Side-chain requirements for a nanobody against a LuxR-type helix-turn-helix protein

The target is an HTH LuxR-type domain-containing protein from an Acidobacteriota bacterium, possibly represented here by a single domain.

Target sequence: MQASRQLGHTSVGDGRGPKMGNTSRHIDLTPRERDVVRGVVAGWKNRQMAQEFGLTEQAVKNVLSNVYHKCHVRNRLELAMFAMRHHLVPD

Starting nanobody (VHH) sequence: DVQLVESGGGLVQAGGSLRLSCAASGFTISSSNMYWGRQAPGKGREWVSGILSGGGEKAYASSVKGRFTISRDNAKNTLYLQMNNLKPEDTALYYCVKVSLSSDSSSGSGTVTTYWGQGTQVTVSS

This is the structural model for those sequences.
Amino acid sequence: MQASRQLGHTSVGDGRGPKMGNTSRHIDLTPRERDVVRGVVAGWKNRQMAQEFGLTEQAVKNVLSNVYHKCHVRNRLELAMFAMRHHLVPD
Amino acid sequence: DVQLVESGGGLVQAGGSLRLSCAASGFTISSSNMYWGRQAPGKGREWVSGILSGGGEKAYASSVKGRFTISRDNAKNTLYLQMNNLKPEDTALYYCVKVSLSSDSSSGSGTVTTYWGQGTQVTVSS
């Protein structure tokens, strides 16, 4: 698999959305938001995500703010735990 | 190569304490978020605690908050879970977990890999 600063198509196993009864509650994350969530769960800092995704650090902060709103969490720690519990990141 | 090896489980009476350890290799523990999960017999996996990379901010499931403390020792590259005032419902196989994200220039998306240790059994007798 690759490291890229570009958000693009992934080889997702369920390319047309989930048919499984996971605990996700219709939280519609954009592809960019999903990539940032993955970085947060992995423990990447904003600078690393900016570099890897081809964004500015401010753009990463803005994406995180939107994600916090959508997930009703207050910070990256709560987001990481929320993402694990709700299977926003595979396995 | 990432490896996570849990230890410190055992049989303990309700109200007792245990400290779990997770020896990590193949990466620097402070550069990653680290998590503890558990799975009780016949039940699904549940997330117990997490600690952020860098500054080490900590989170806990409501069922363990105030009783469990996650920590790490960066010099030993080891994650810990101190478990106090244990209850029979804490009986489970406990796992240390790391999530890695890799990306590549060809597709613009990363691959998530979740690493689990083998687990260490905690059994709390009433």
């Amino acid at each position: 698999m690759q490291a890229s600063r570009q958000l693009g198509h992934t080889s997702v196993g369920d390319g047309r959305g989930p048919k499984m009864g996971n605990t996700s509650r219709h939280i519609d994350l954009t592809p960019r938001e999903r990539d940032v969530v993955r970085g947060v769960v992995a423990g990447w800092k904003n600078r690393q995500m900016a570099q890897e995704f081809g964004l500015t650090e401010q753009a990463v902060k803005n994406v995180l703010s939107n994600v916090y709103h959508k997930c009703h969490v207050r910070n990256r720690l709560e987001l990481a735990m929320f993402a694990m519990r709700h299977h926003l990141v595979p396995d | 190569d990432v490896q996570l090896v849990e230890s410190g489980g055992g049989l303990v009476q309700a109200g007792g304490s245990l400290r779990l350890s997770c020896a990590a290799s193949g990466f620097t523990i402070s550069s990653s978020n680290m998590y503890w999960g558990r799975q009780a017999p016949g039940k699904g996996r549940e997330w117990v605690s997490g600690i952020l990379s860098g500054g080490g901010e900590k989170a806990y499931a409501s069922s363990v908050k105030g009783r469990f403390t996650i920590s790490r020792d960066n010099a030993k590259n080891t994650l810990y879970l101190q478990m106090n005032n244990l209850k029979p419902e804490d009986t489970a196989l406990y796992y240390c977990v790391k999530v890695s994200l890799s990306s590549d220039s060809s597709s613009g998306s990363g691959t998530v890999t979740t690493y689990w240790g083998q687990g260490t059994q905690v059994t709390v007798s009433s």

The site centres on two stretches of helix and loop in the target, R38 to K45 and N75 to D91. Initially, binder N33, Y35 and S53 hydrogen-bond to the backbone of the first stretch, CDR2 lies against target L77, and CDR3 reaches both stretches. Numbering is sequential along each chain and follows no antibody scheme. All structures and effects on binding are computed, not measured.

(1) E57L replaces a CDR2 glutamate that only grazes target L77. Predicted binding is much weaker. The binder shifts while the leucine remains at the margin of L77, and the contacts leave the loss unexplained.

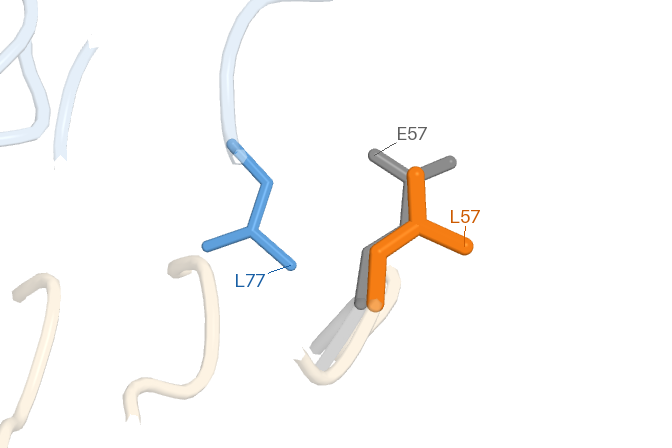
E57L beside target L77, with the old side chain gray, the new one orange and target residues blue. The close-ups each come from a single predicted structure, whose polar contacts are dashed; the description keeps to bonds found in a majority of the models.

(2) V99I enlarges a CDR3 valine resting on target V41, A42 and M84. Predicted affinity is lower. Isoleucine keeps these partners, and binder S103 gains target E52, so the extra methyl group may simply fit poorly.

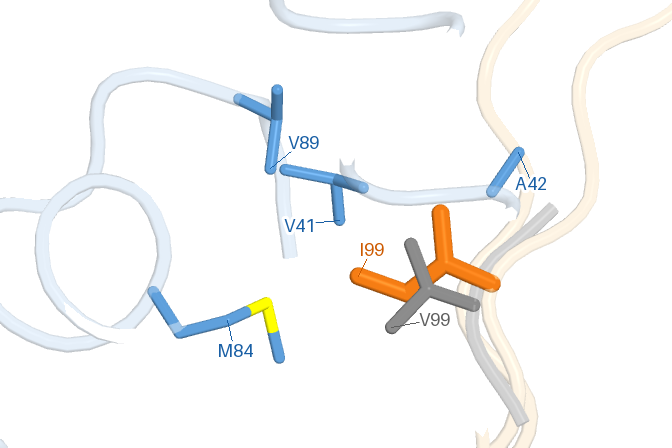
V99I with target V41, A42, M84 and V89.

(3) D104S removes a CDR3 charge that has no stable partner on the target. The change is predicted to be tolerated, without benefit, and is not kept. Serine merely brushes target E52, consistent with a peripheral position.

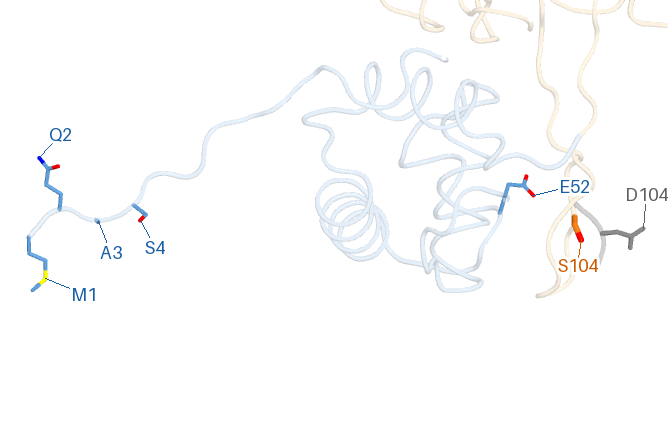
D104S with target M1 to S4 and E52.

(4) This mutant combines L52I in CDR2 with S106L and G108R in CDR3. L52 lies against target R76 and L77, S106 has no lasting contact, and G108 skims target D35. Predicted binding is stronger, and the mutant becomes the running best. I52 keeps both partners, while L106 and R108 have no steady ones. In a shifted pose, binder V112 gains target D91, although binder N33 and W47 each lose a hydrogen bond. No single change can be credited.

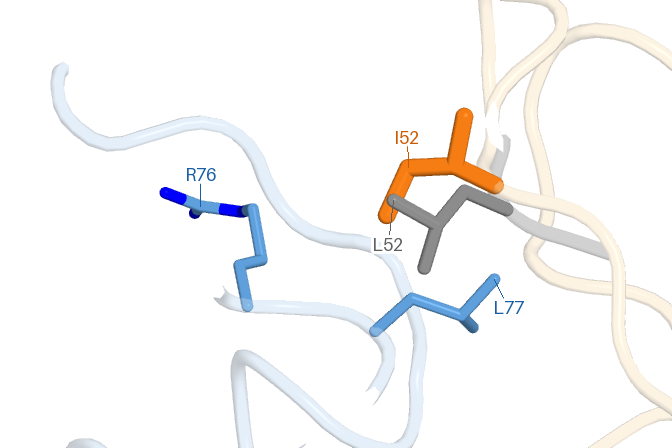
L52I with target R76 and L77.

(5) A59L and G110R enlarge a CDR2 alanine on target L77 and a CDR3 glycine at the edge of target R38. The result is a predicted loss. L59 adds target M81 and R110 forms a salt bridge with target D35, but the binder moves and its I52 leaves target R76. The displacement may outweigh the added contacts.

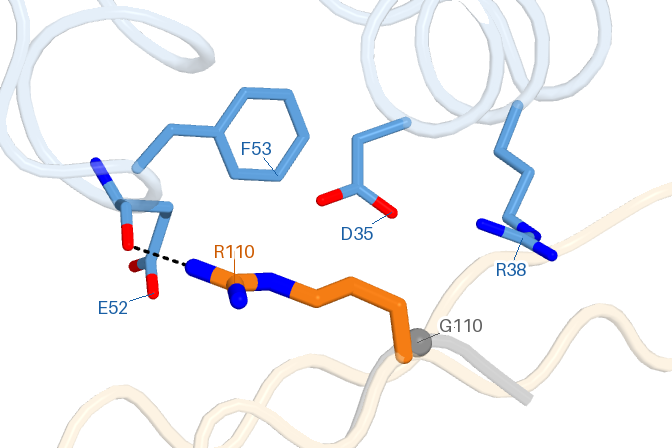
G110R with target D35, R38, E52 and F53, the old binder superposed on the new pose.

(6) L106R, V112I and T113I alter CDR3, where L106 has no steady partner, V112 meets target R38 and D91, and T113 grazes D91. The mutant is expected to be a weaker binder. R106 stays free, I112 keeps both partners and I113 brushes target R5, which offers no clear explanation.

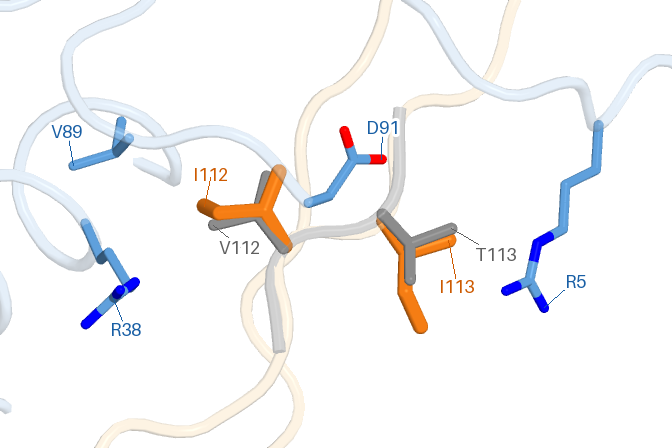
V112I and T113I with target R5, R38, V89 and D91, the old binder superposed on the new pose.

(7) S32R in CDR1 accompanies G50K and I52Y in CDR2. S32 lightly touches target A42, G50 skims target L77 and M81, and I52 rests on target R76 and L77. Predicted affinity is far lower. No reliable pose emerges; plausibly, the larger side chains cannot all fit so close to the target.

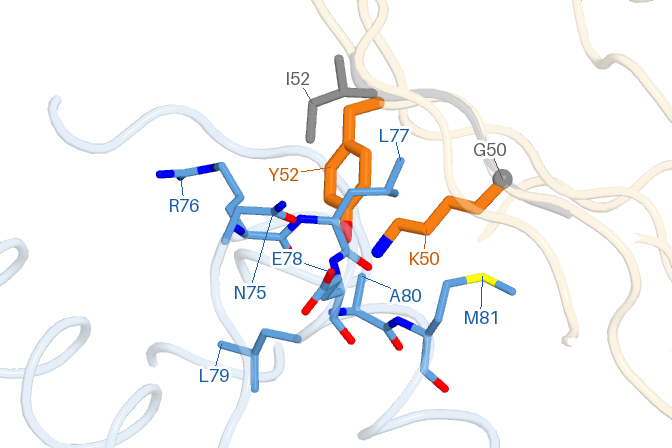
I52Y and G50K with target N75 to M81, the mutant placed on the earlier pose.

(8) V99L replaces the valine that now contacts target V41 and A42. It is predicted to be severely damaging. Leucine trades A42 for target M84, and binder V112 loses target D91. Taken with V99I, this suggests a space closely matched to valine.

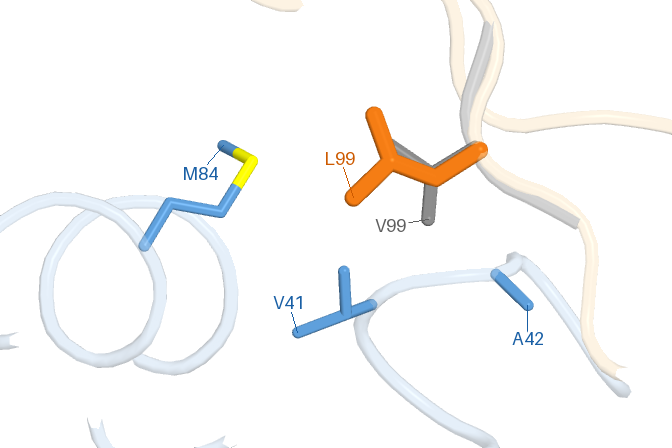
V99L with target V41, A42 and M84, the old binder superposed on the new pose.

(9) Y35W, S53R and G110L span all three CDRs. Y35 hydrogen-bonds to the target V41 backbone and lies on M81 and M84; S53 bonds to target G43 and K45; G110 grazes target R38. A large predicted loss follows. In the altered pose, W35 lacks the hydrogen bond, R53 brings positive charge near target K45, and L110 reaches target D35 and F53. Either the missing bond or charge repulsion could contribute.

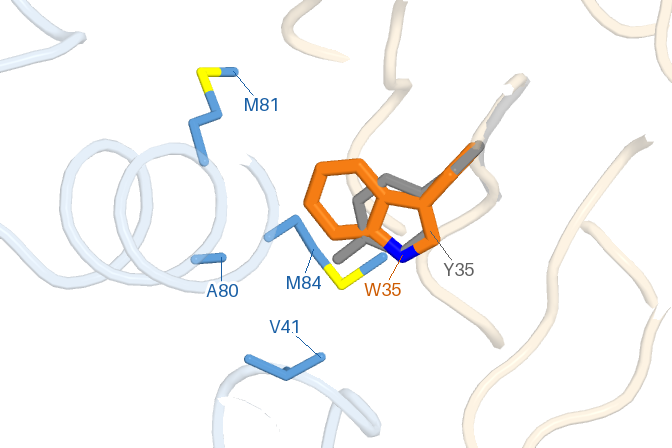
Y35W with target V41, A80, M81 and M84, the old binder superposed on the new pose.

(10) K58L removes a CDR2 lysine in marginal contact with target L77. Predicted binding is weaker. Leucine is equally marginal, the pose moves, and framework W47 regains target R85. The cause is not evident from these contacts.

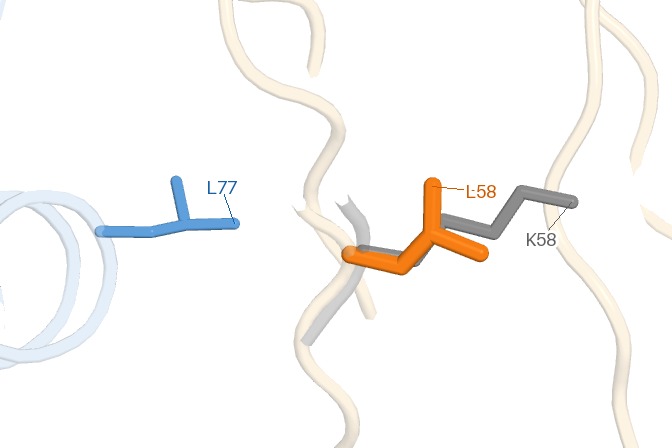
K58L with target L77, the old binder superposed on the new pose.

(11) G50P, A59S and V99I come together. G50 skims target L77 and M81, A59 rests on L77, and V99 on target V41 and A42. The mutant has lower predicted affinity. P50 engages L77 and M81 and S59 keeps L77, but the pose shifts, binder Y35 loses M81, and I99 exchanges A42 for target M84. V99I, unfavorable alone earlier, may account for part of the loss.

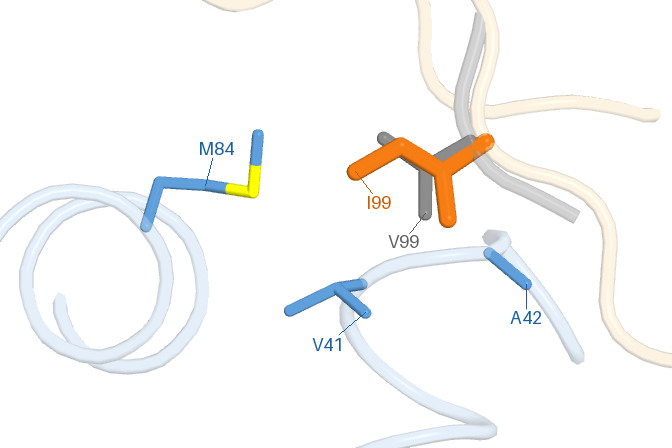
V99I with target V41, A42 and M84, the old binder superposed on the new pose.

(12) I51V, V99A and T114I affect, respectively, a faint CDR2 contact with target L77, packing against target V41 and A42, and a CDR3 hydrogen bond to target D91. A much weaker binder is expected. V51 remains peripheral, A99 reaches only V41, and I114 loses D91. Reduced packing and the lost bond are both plausible causes.

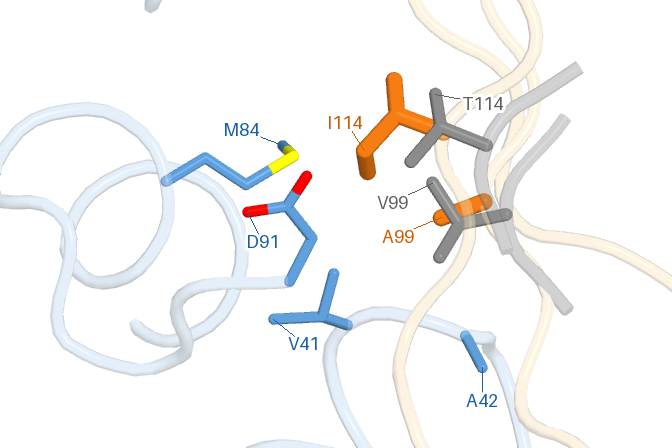
V99A and T114I with target V41, A42, M84 and D91.

(13) I51F, G110E and V112H are combined. I51 and G110 only brush target L77 and R38, respectively, whereas V112 sits against target R38 and D91. Predicted binding is far weaker. The complex cannot be modelled with confidence, so contacts cannot identify the cause.

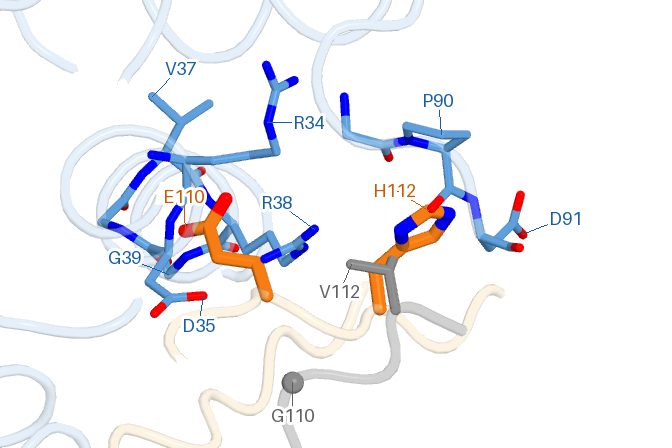
V112H and G110E with target R34 to G39 and V89 to D91, the mutant placed on the earlier pose.

(14) E57T shortens a glutamate that, in the running best, hydrogen-bonds to target N75 and leans on L77. Predicted affinity is essentially unchanged, and the change is not retained. Threonine keeps only L77, suggesting that the hydrogen bond contributes little.

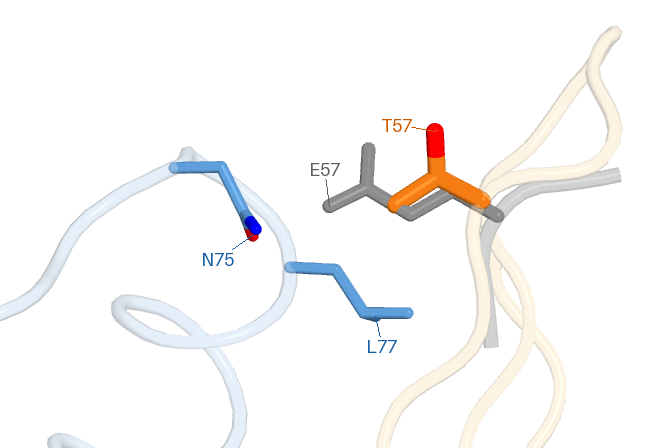
E57T with target N75 and L77.

(15) E57L replaces the same glutamate beside target N75 and L77. It is predicted to be advantageous and enters the running best. The pose adjusts, and leucine lies against both residues. Since this change is strongly unfavorable in the starting design, its value probably depends on the pose reached in mutant 4, which brings position 57 within packing distance.

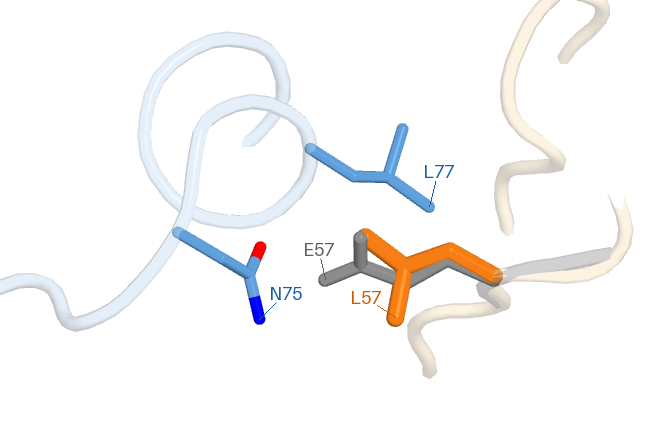
E57L with target N75 and L77.

(16) N33A, S53A and L101V trim one residue in each CDR. N33 hydrogen-bonds to the target V40 backbone, S53 bonds to target G43 and K45, and L101 lies on target R38 and W44. The predicted loss is large. No dependable pose is found, perhaps because polar anchors and nonpolar surface are removed together.

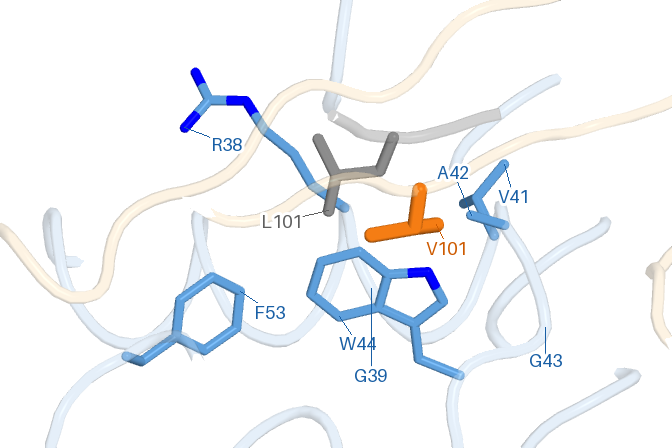
L101V with target R38, W44 and nearby residues, the mutant placed on the earlier pose.

(17) I52D and S103V replace the isoleucine on target R76 and L77 and a CDR3 serine hydrogen-bonded to target E52. Predicted affinity is higher, making this the running best. Binder D52 retains only L77, while V103 settles against target W44 and F53. Covering these aromatic rings may help, as may a negative charge near target R76, but neither change is tested alone.

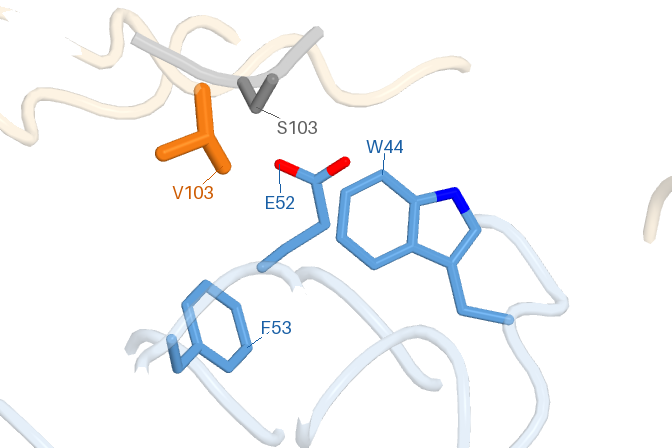
S103V with target W44, E52 and F53.

Mutant 17 is the best design overall. It carries L52D, E57L, S103V, S106L and G108R relative to the start, with much stronger predicted binding and a confidently modelled interface.

Final sequence: DVQLVESGGGLVQAGGSLRLSCAASGFTISSSNMYWGRQAPGKGREWVSGIDSGGGLKAYASSVKGRFTISRDNAKNTLYLQMNNLKPEDTALYYCVKVSLSVDSLSRSGTVTTYWGQGTQVTVSS

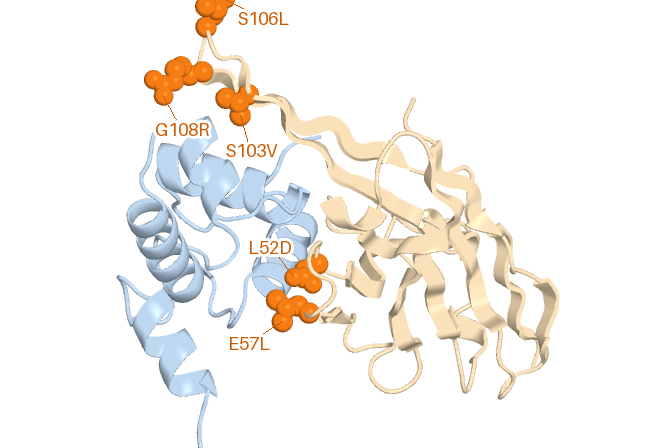
The final complex, with the target pale blue, the binder pale orange and side chains differing from the start as orange spheres.

The predictions favor a binder that holds the target backbone from V40 to G43 through polar side chains: N33, S53 and Y35, whose ring also covers target M81 and M84. Around these they favor aliphatic packing, with valine at 99 against target V41 and A42, L101 and V103 around target W44, and V112 beside target R38. Target L77 is met by binder A59, by position 52, which accepts aspartate, and by leucine at 57 when the pose brings it close.

They argue against enlarging V99 or replacing K58 with leucine. On the less direct evidence of combined changes, they also disfavor removing the polar anchors, placing positive charge beside target K45, and adding bulk at binder positions 50, 59 and 110, even where it creates new contacts.